User: How can a nanobody grip a surface where lysines and arginines sit among exposed strands and hydrophobic side chains? The site is on a DUF3850 domain-containing protein from Paenibacillus.

Target sequence: MKPKLHKLKLSPEYFRDVRSGLKTFEVRKNDRSYKLGDLLMLREYNPTTKEFTGEAVLRRVSYMLSDPVYVKEGYVILGLDSSRR

Starting nanobody: EVQLVESGGGLVQPGGSLRLSCAASGFTFSKYDLYWVRQAPGKGLEWVATILRNGNNQYYVDSVKGRFTISRDNAKKSLYLQMNSLRAEDTAVYYCARDRESGSDSTVSGAGIAYRGQGTLVTVSS

Predicted complex (target, then binder):
């Protein structure tokens, strides 16, 4: 199955941490049928100015956790793999 | 009304090149990220490449990296895909695409593409 590309907004603070490798996961509403191997294009977006900065990073979904014991219903935690250099 | 019109497809031998064009109208072209998707006969849609609105960032599916180049000309409201070193597996109808809303979260799949043209057929065959 071909991986999907999810284009998502990300606030500057989280974007900085994902780009640097400090933040290796994303918490999202599980509303896009995320699958292992899908790609996330995380686009830096300033919610105050309502503008994209023009920066983005590409990450692969390497792990998914949605077990309601650990994750609020309707949400998913996506592990990010930066091996797509 | 939003319109996207692809052109430049055709029959080409393996190892050959084609340049696809997409003429856009009915929206502020420079405010949208744009992308190419393709559909091989009897298969689902596959994302191929994306170019961000300012033209400075381009992304490709692994199978075309190093062979395809996406570009845009905002003054001409046009999107391009230069395809080199074509292979039989590149045979597909190619679509130029735009998201429903500028800046919204979106997913590139058959169900997630709000605006695309009618497509242009690329056939790679000896």
């Amino acid at each position: 199955m071909k991986p999907k590309l999810h284009k998502l907004k990300l606030s500057p603070e989280y974007f900085r941490d994902v780009r640097s490798g400090l933040k290796t996961f994303e918490v999202r509403k599980n509303d896009r049928s995320y699958k292992l191997g899908d790609l996330l294009m995380l686009r830096e977006y300033n919610p105050t100015t309502k503008e994209f900065t023009g920066e983005a990073v590409l990450r692969r979904v390497s792990y998914m956790l949605s077990d309601p014991v650990y994750v609020k219903e309707g949400y998913v935690i996506l592990g990010l793999d930066s091996s797509r250099r | 009304e939003v319109q996207l019109v692809e052109s430049g497809g055709g029959l080409v031998q393996p190892g050959g090149s084609l340049r696809l064009s997409c003429a856009a109208s009915g929206f502020t072209f420079s405010k949208y990220d744009l992308y190419w998707v393709r559909q091989a006969p009897g298969k689902g849609l596959e994302w191929v490449a994306t170019i961000l609105r300012n033209g400075n960032n381009q992304y490709y599916v692994d199978s075309v990296k190093g062979r395809f180049t996406i570009s845009r000309d905002n003054a001409k409201k046009s999107l391009y895909l230069q395809m080199n070193s074509l292979r039989a597996e590149d045979t597909a109808v190619y679509y130029c695409a735009r998201d429903r809303e500028s800046g919204s979260d979106s997913t590139v799949s058959g169900a997630g593409i709000a605006y695309r043209g009618q497509g242009t057929l690329v056939t790679v065959s000896s």

Model: It has to cover the hydrophobic groups without leaving buried charges or backbone unpaired. Every structure and binding outcome here is predicted, not measured. At the start, the binder's CDR3 pairs with the target strand at L5 and K7, while its CDR2 and framework cover target M41 and L39. Numbering runs sequentially along each chain, not by an antibody scheme. Each mutant is made from the template, the best design so far.

User: Will R53->Y + S104->G let the binder engage the target more strongly?

Model: No, about as strongly, by prediction. In CDR2, the arginine rests against target F52, which tyrosine only grazes. In CDR3, position 104 loses its backbone hydrogen bond to target R43, and binder D105 loses its salt bridge to the same residue. A new bond from binder N57 to the backbone of target G54 may compensate. The template stays.

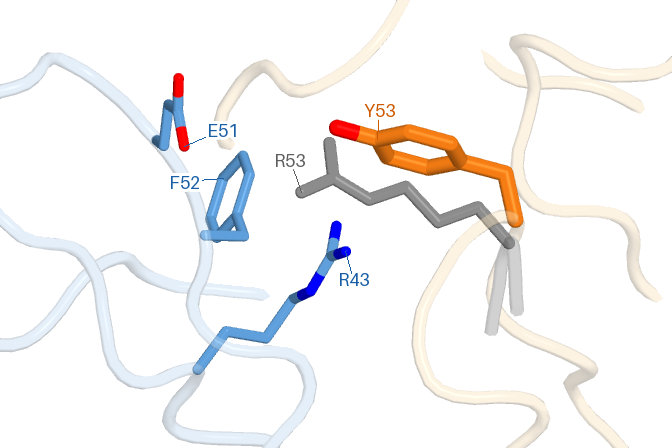
R53->Y is shown with the old side chain gray, the new one orange, and target R43, E51 and F52 blue. Here and below, any dashes link polar atoms that lie close in one sampled model; some don't hold up in repeat predictions, and the text doesn't count them.

User: Does L52->Y + N57->Y + S104->W give better affinity than the template has?

Model: No, far poorer predicted affinity. Binder L52 and N57 only skim the target around G54, and S104 bonds to target R43 through its backbone. Three aromatic rings may need more room than these places offer, but the mutant cannot be placed reliably, so there are no new contacts to interpret.

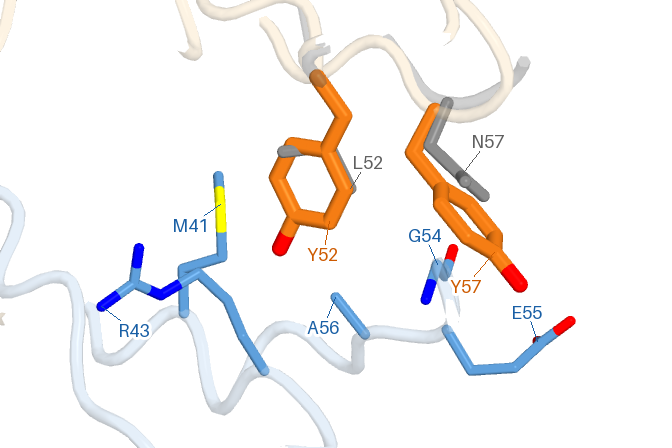
L52->Y + N57->Y is laid onto the template's pose beside target M41, G54 and A56.

User: Is the binder improved by G55->L + G103->D?

Model: It appears so, in the predictions. Binder G55 has no lasting contact, whereas leucine lies against target G54 and E55. Position 103 goes from glancing contacts to a backbone hydrogen bond with target K9 and packing on F52. Binder N54 and N57 also engage target G54. Replacing these glycines may both add surface and steady the loops. This mutant becomes the template.

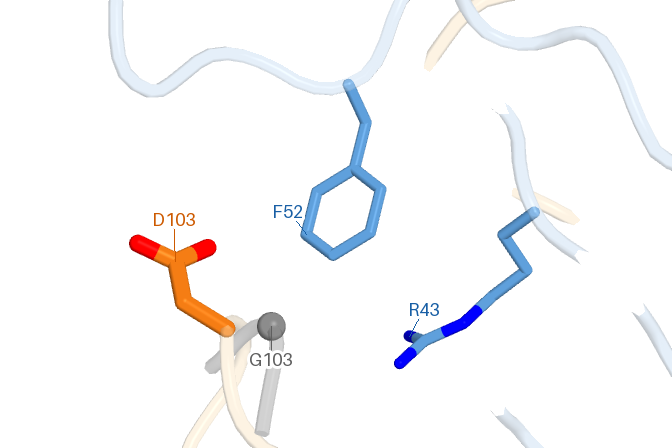
G103->D is shown near target R43 and F52.

User: Up, down or flat: how does N54->K + D105->E + G112->D affect binding?

Model: Up, as modelled. Binder N54 rests on target G54; lysine keeps that contact, forms a salt bridge with E51, and both packs on F52 and bonds to its backbone. At binder 105, glutamate keeps the bond to the backbone of target K9 but trades a salt bridge with R43 for one with R28, plausibly through its extra reach. Binder 112 has no stable contact before or after. All three replacements carry forward, their separate shares unknown.

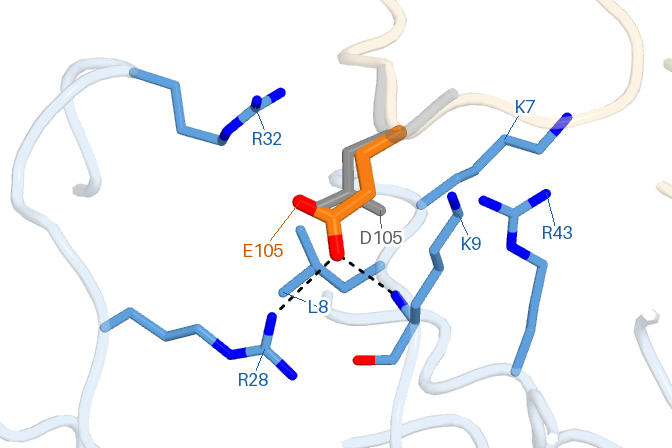
D105->E is shown among target K9, R28, R32 and R43.

User: Will R53->Y + L55->G + Q58->K make the binder engage more strongly?

Model: No, it is expected to bind less strongly. Glycine gives up the leucine's packing on target G54 and E55, the likeliest cost. Binder 53 makes only faint contacts with either side chain, and 58 makes no steady ones. Binder Y35 gains a bond to target K7, while S104 loses its bond to target R43. The template is kept.

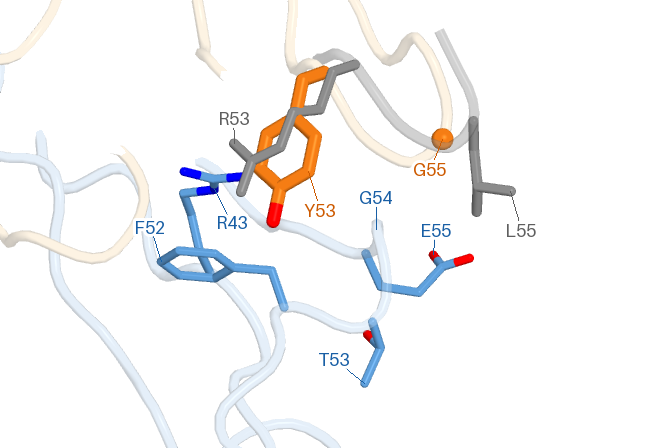
L55->G + R53->Y is shown with target R43, F52, G54 and E55.

User: Does Y35->E + T50->I + E105->W improve on the template's affinity?

Model: No, computed affinity is far poorer. In CDR1, E35 turns a faint contact with target K7 into a salt bridge. However, I50 loosens the threonine's contact with target M41, and W105 merely leans on target K9, lacking the carboxylate that holds the K9 backbone and R28. Binder K54 also leaves target E51 and F52 for E55. These losses seem to outweigh the new charge pairs.

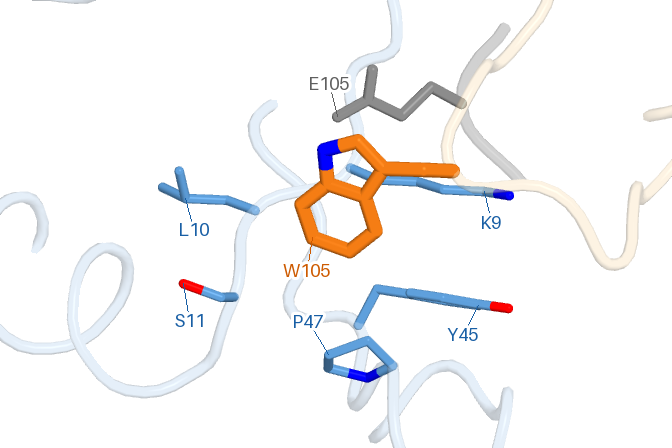
E105->W is shown near target K9, Y45 and P47, with the old binder laid onto the new pose.

User: Is D103->Q + T107->E an improvement?

Model: It appears not; predicted binding worsens sharply, and no dependable pose emerges. In the template, D103 bonds through its backbone to target K9, while T107 sits against target K4 and H6 and hydrogen bonds to H6 and R32. Glutamate may be too long for that niche despite the nearby positive charge, though its effect is not isolated.

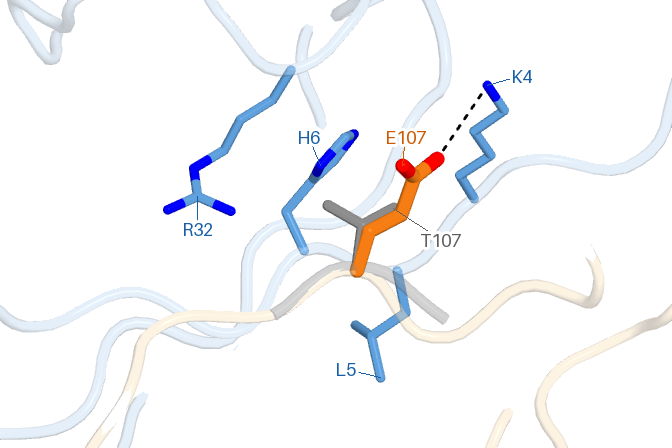
T107->E is shown with target K4, L5, H6 and R32.

User: Up, down or flat for S102->P + S104->A + V108->I?

Model: Up, by prediction. Binder I108 keeps the valine's backbone pairing and packing with target L5, and its extra carbon extends the contact to K7. Binder A104 retains the backbone bond to target R43, which needs no serine hydroxyl. Binder P102, like the serine, only brushes the target, but may stiffen CDR3. Binder D103 also gains packing on target F52, and E105 a backbone bond to target R32. All three replacements enter the template.

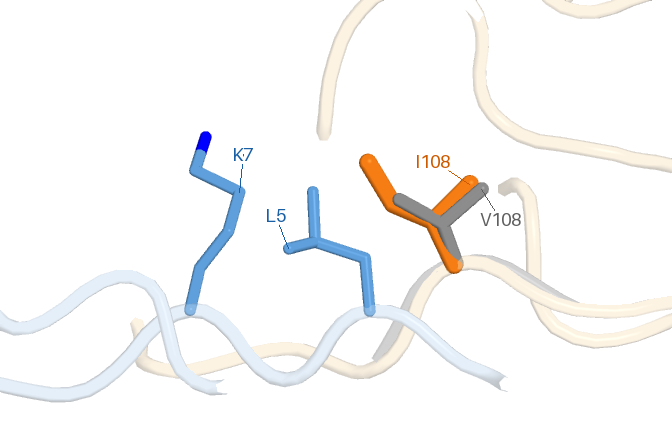
V108->I is shown beside target L5 and K7.

User: Will A111->P + I113->M let the binder hold the target more strongly?

Model: No, about as strongly in the model. Neither CDR3 position holds a contact before or after, and new packing between framework K65 and target R84 brings no evident benefit. The template is unchanged.

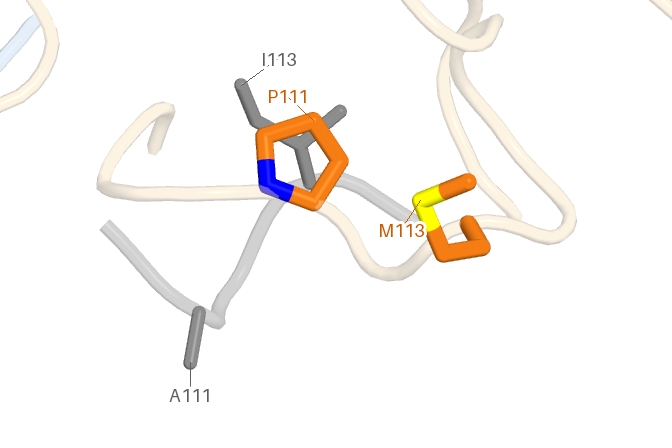
A111->P + I113->M is shown with the old binder laid onto the new pose and no target residue near enough to draw.

User: Does K54->N + E105->D + T107->V give better affinity than the template has?

Model: No, poorer predicted affinity. Neutral N54 loses the salt bridge to target E51. The shorter D105 pairs with target K9 and R43 instead of R28. Valine has the shape of threonine and still packs on target K4 and H6, but without a hydroxyl it loses the bonds to H6 and R32. Any of these could contribute.

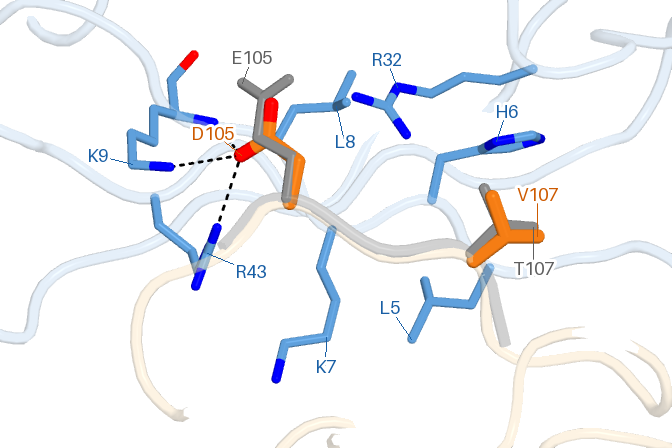
E105->D + T107->V is shown with target H6, K9, R32 and R43.

User: Is the binder improved by N56->G + S109->G + I113->M?

Model: It appears so, as computed, though the contacts do not explain it. Binder 56 and 113 remain without steady contacts, G109 touches target K4 less than serine does, and binder K54 stops packing on target T53. Glycine may let the loops turn with less strain. This mutant is the new template.

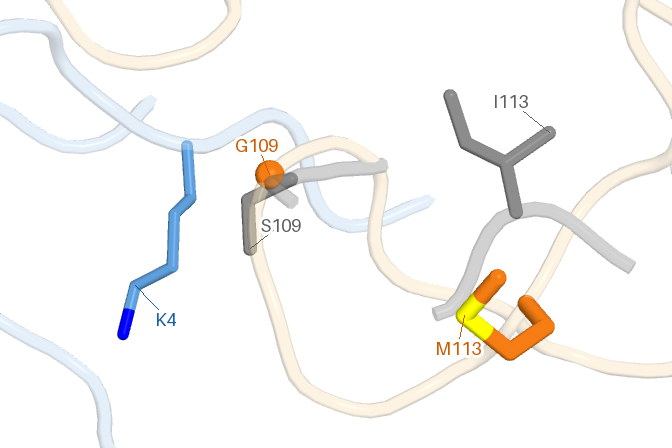
S109->G + I113->M is shown with target K4.

User: Does binding go up, go down or stay flat with Y59->L + T107->N + G109->L?

Model: Down, in the prediction. Binder L59 still touches target M41 but loses the tyrosine's packing on A56 and its bond to that residue's backbone. Binder N107 keeps only the packing on target K4, so polarity alone apparently cannot reproduce the threonine's bonds. Binder L109 remains marginal, like the glycine. The template stands.

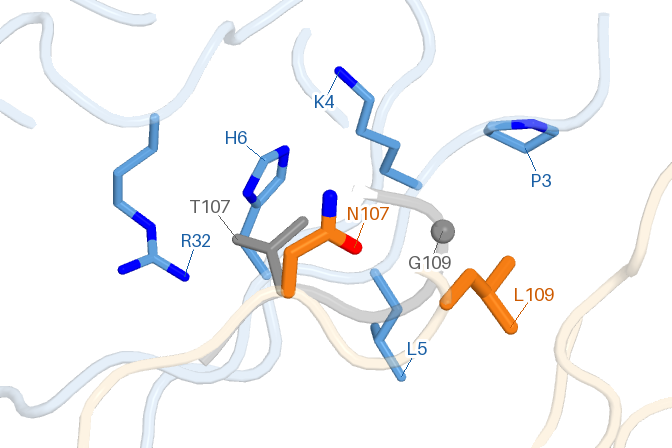
T107->N + G109->L is shown near target P3, K4, H6 and R32.

User: Will Y35->S + T50->V + D112->N let the binder engage more strongly?

Model: No, far less strongly, as modelled. In the current template, Y35 packs against and bonds to target K7, and D112 now forms a salt bridge with target R32. Short serine and neutral asparagine lose those contacts, and binder E105 and T107 also lose their bonds to R32, although E105 gains a salt bridge there. Binder V50 still meets target M41, so the damage more plausibly lies around target K7 and R32.

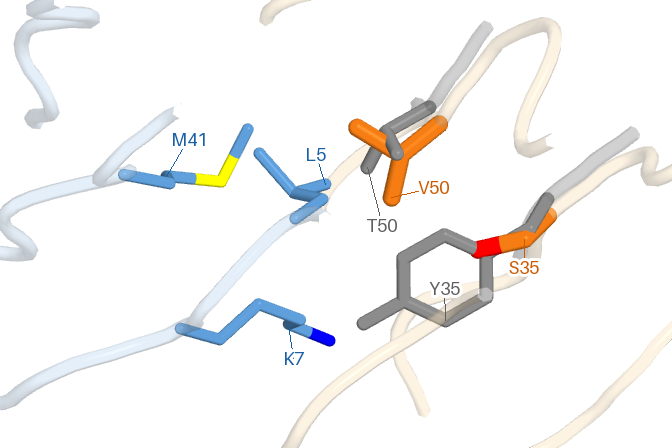
T50->V + Y35->S is shown with target L5, K7 and M41.

User: Does T50->R + Y59->V give the binder better affinity?

Model: No, far poorer expected affinity, with no trustworthy pose. Both original side chains cover target M41, and the tyrosine also holds A56. Arginine probably forces a long, charged group against this hydrophobic patch, while valine offers neither the ring nor the hydroxyl.

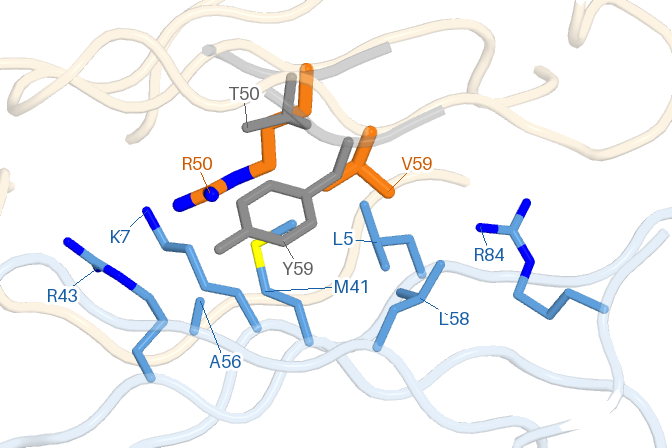
Y59->V + T50->R is shown near target M41, R43, A56 and L58.

User: Is the binder improved by L52->V + G109->N + G110->Y?

Model: It appears not; modelled binding worsens greatly. Binder 52 loses faint contacts with target M41 and A56, positions 109 and 110 no longer brush target K4, and binder E105 loses its backbone bond to target R32. These changes hardly explain so large a drop. The glycines may allow a CDR3 turn that larger residues resist.

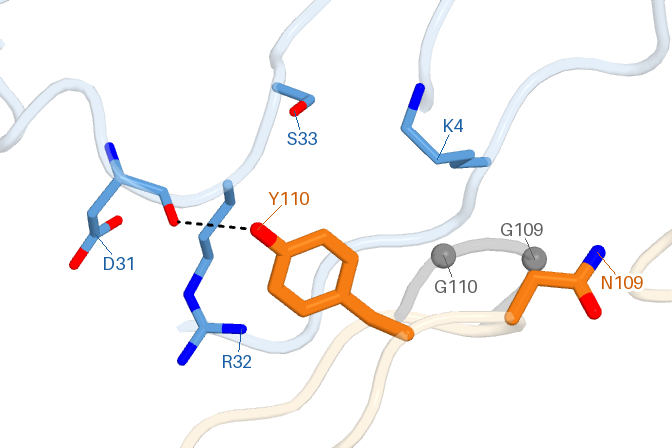
G110->Y + G109->N is shown with target K4, D31, R32 and S33.

User: Up, down or flat: what does Y59->L + S106->W + T107->M do to binding?

Model: Far down, by prediction. Binder W106 preserves the serine's backbone pairing with target K7 and adds packing there. But binder L59 again releases target A56, M107 lacks the threonine's bonds to target H6 and R32, and D103 loses its bond to target K9. Added bulk seems a poor substitute for these hydrogen bonds.

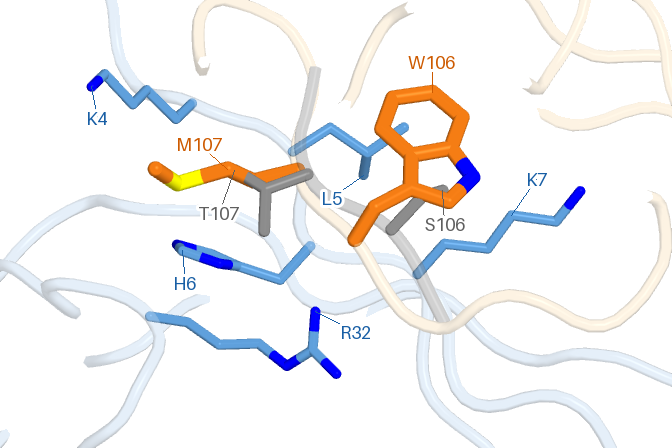
T107->M + S106->W is shown with target K4, H6, K7 and R32.

User: Will R53->Y + L55->G + N57->R strengthen the binder's hold?

Model: No, the predicted hold is weaker. Tyrosine removes a positive charge near target R43 and packs on F52, while binder R57 exchanges a bond to the backbone of target G54 for a salt bridge with E55. Yet the leucine's packing on target G54 and E55 is gone. Both mutants combining R53->Y with L55->G decline, whereas the earlier one with R53->Y is level, which points toward the leucine without isolating it.

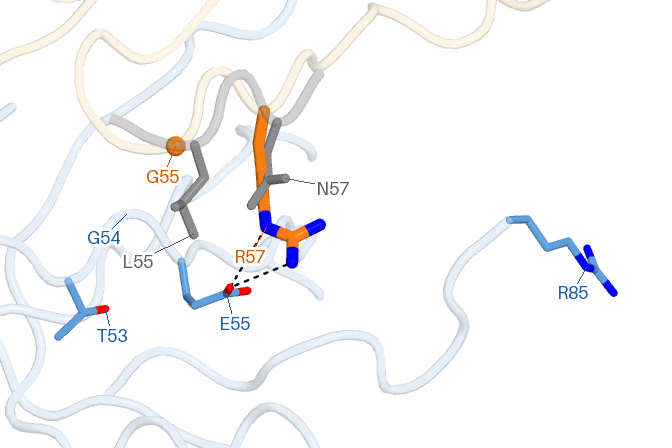
N57->R + L55->G is shown near target T53, G54, E55 and R85.

User: Does T50->P + A104->V + I108->L give better affinity than the template has?

Model: No, far poorer computed affinity, and the binder shifts on the target. Its P50 meets target L58 instead of M41, V104 loses the backbone bond to target R43, and D33 loses its salt bridge to target K7. Binder L108 still pairs with target L5. Proline, lacking a backbone NH, may distort the strand leading into CDR2.

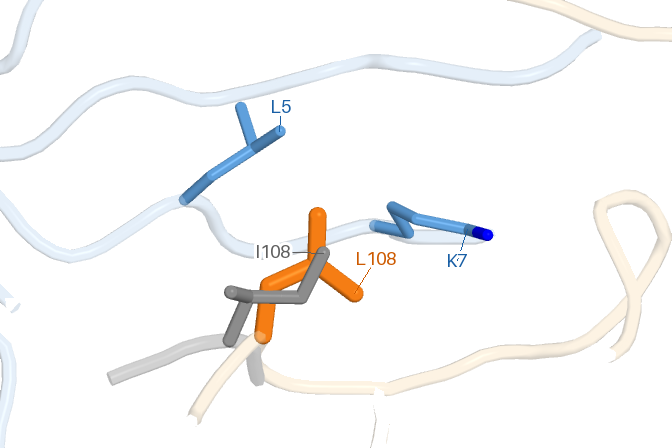
I108->L is shown beside target L5 and K7.

User: Which design is best overall, and what does this target want?

Model: The best carries G55->L + G103->D, then N54->K + D105->E + G112->D, then S102->P + S104->A + V108->I, then N56->G + S109->G + I113->M. It is predicted to bind far better than the start, with a confidently modelled interface.

Its sequence: EVQLVESGGGLVQPGGSLRLSCAASGFTFSKYDLYWVRQAPGKGLEWVATILRKLGNQYYVDSVKGRFTISRDNAKKSLYLQMNSLRAEDTAVYYCARDREPDAESTIGGADMAYRGQGTLVTVSS

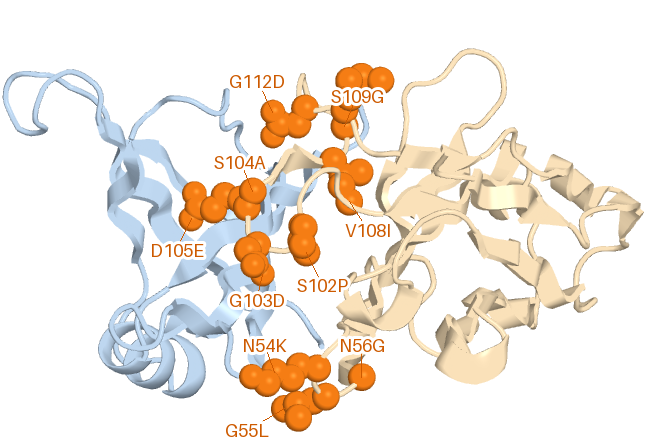
The whole final complex shows the target in pale blue and the binder in pale orange, with side chains that differ from the start as orange spheres.

The predictions favor a CDR3 whose backbone at 106 and 108 pairs with target K7 and L5, with a hydrophobic isoleucine at 108. Between them, binder T107 supplies a compact hydroxyl for target H6 and R32. Acidic side chains answer the surrounding positive charge: binder D33 and D99 meet target K7, binder E105 meets target R28, and binder D112 meets target R32.

Elsewhere, they favor binder Y35 against target K7, framework W47 over target L5, L39 and L58, and a small T50 and aromatic Y59 on target M41. In CDR2, lysine at 54 pairs with target E51, and leucine at 55 covers target G54 and E55.

They disfavor losing threonine at 50 or 107, shrinking the tyrosines at 35 and 59, returning 55 to glycine, enlarging the glycines at 109 and 110, and putting tryptophan at 104 to 106. Because every mutant combines replacements, each of these single-position preferences remains an inference.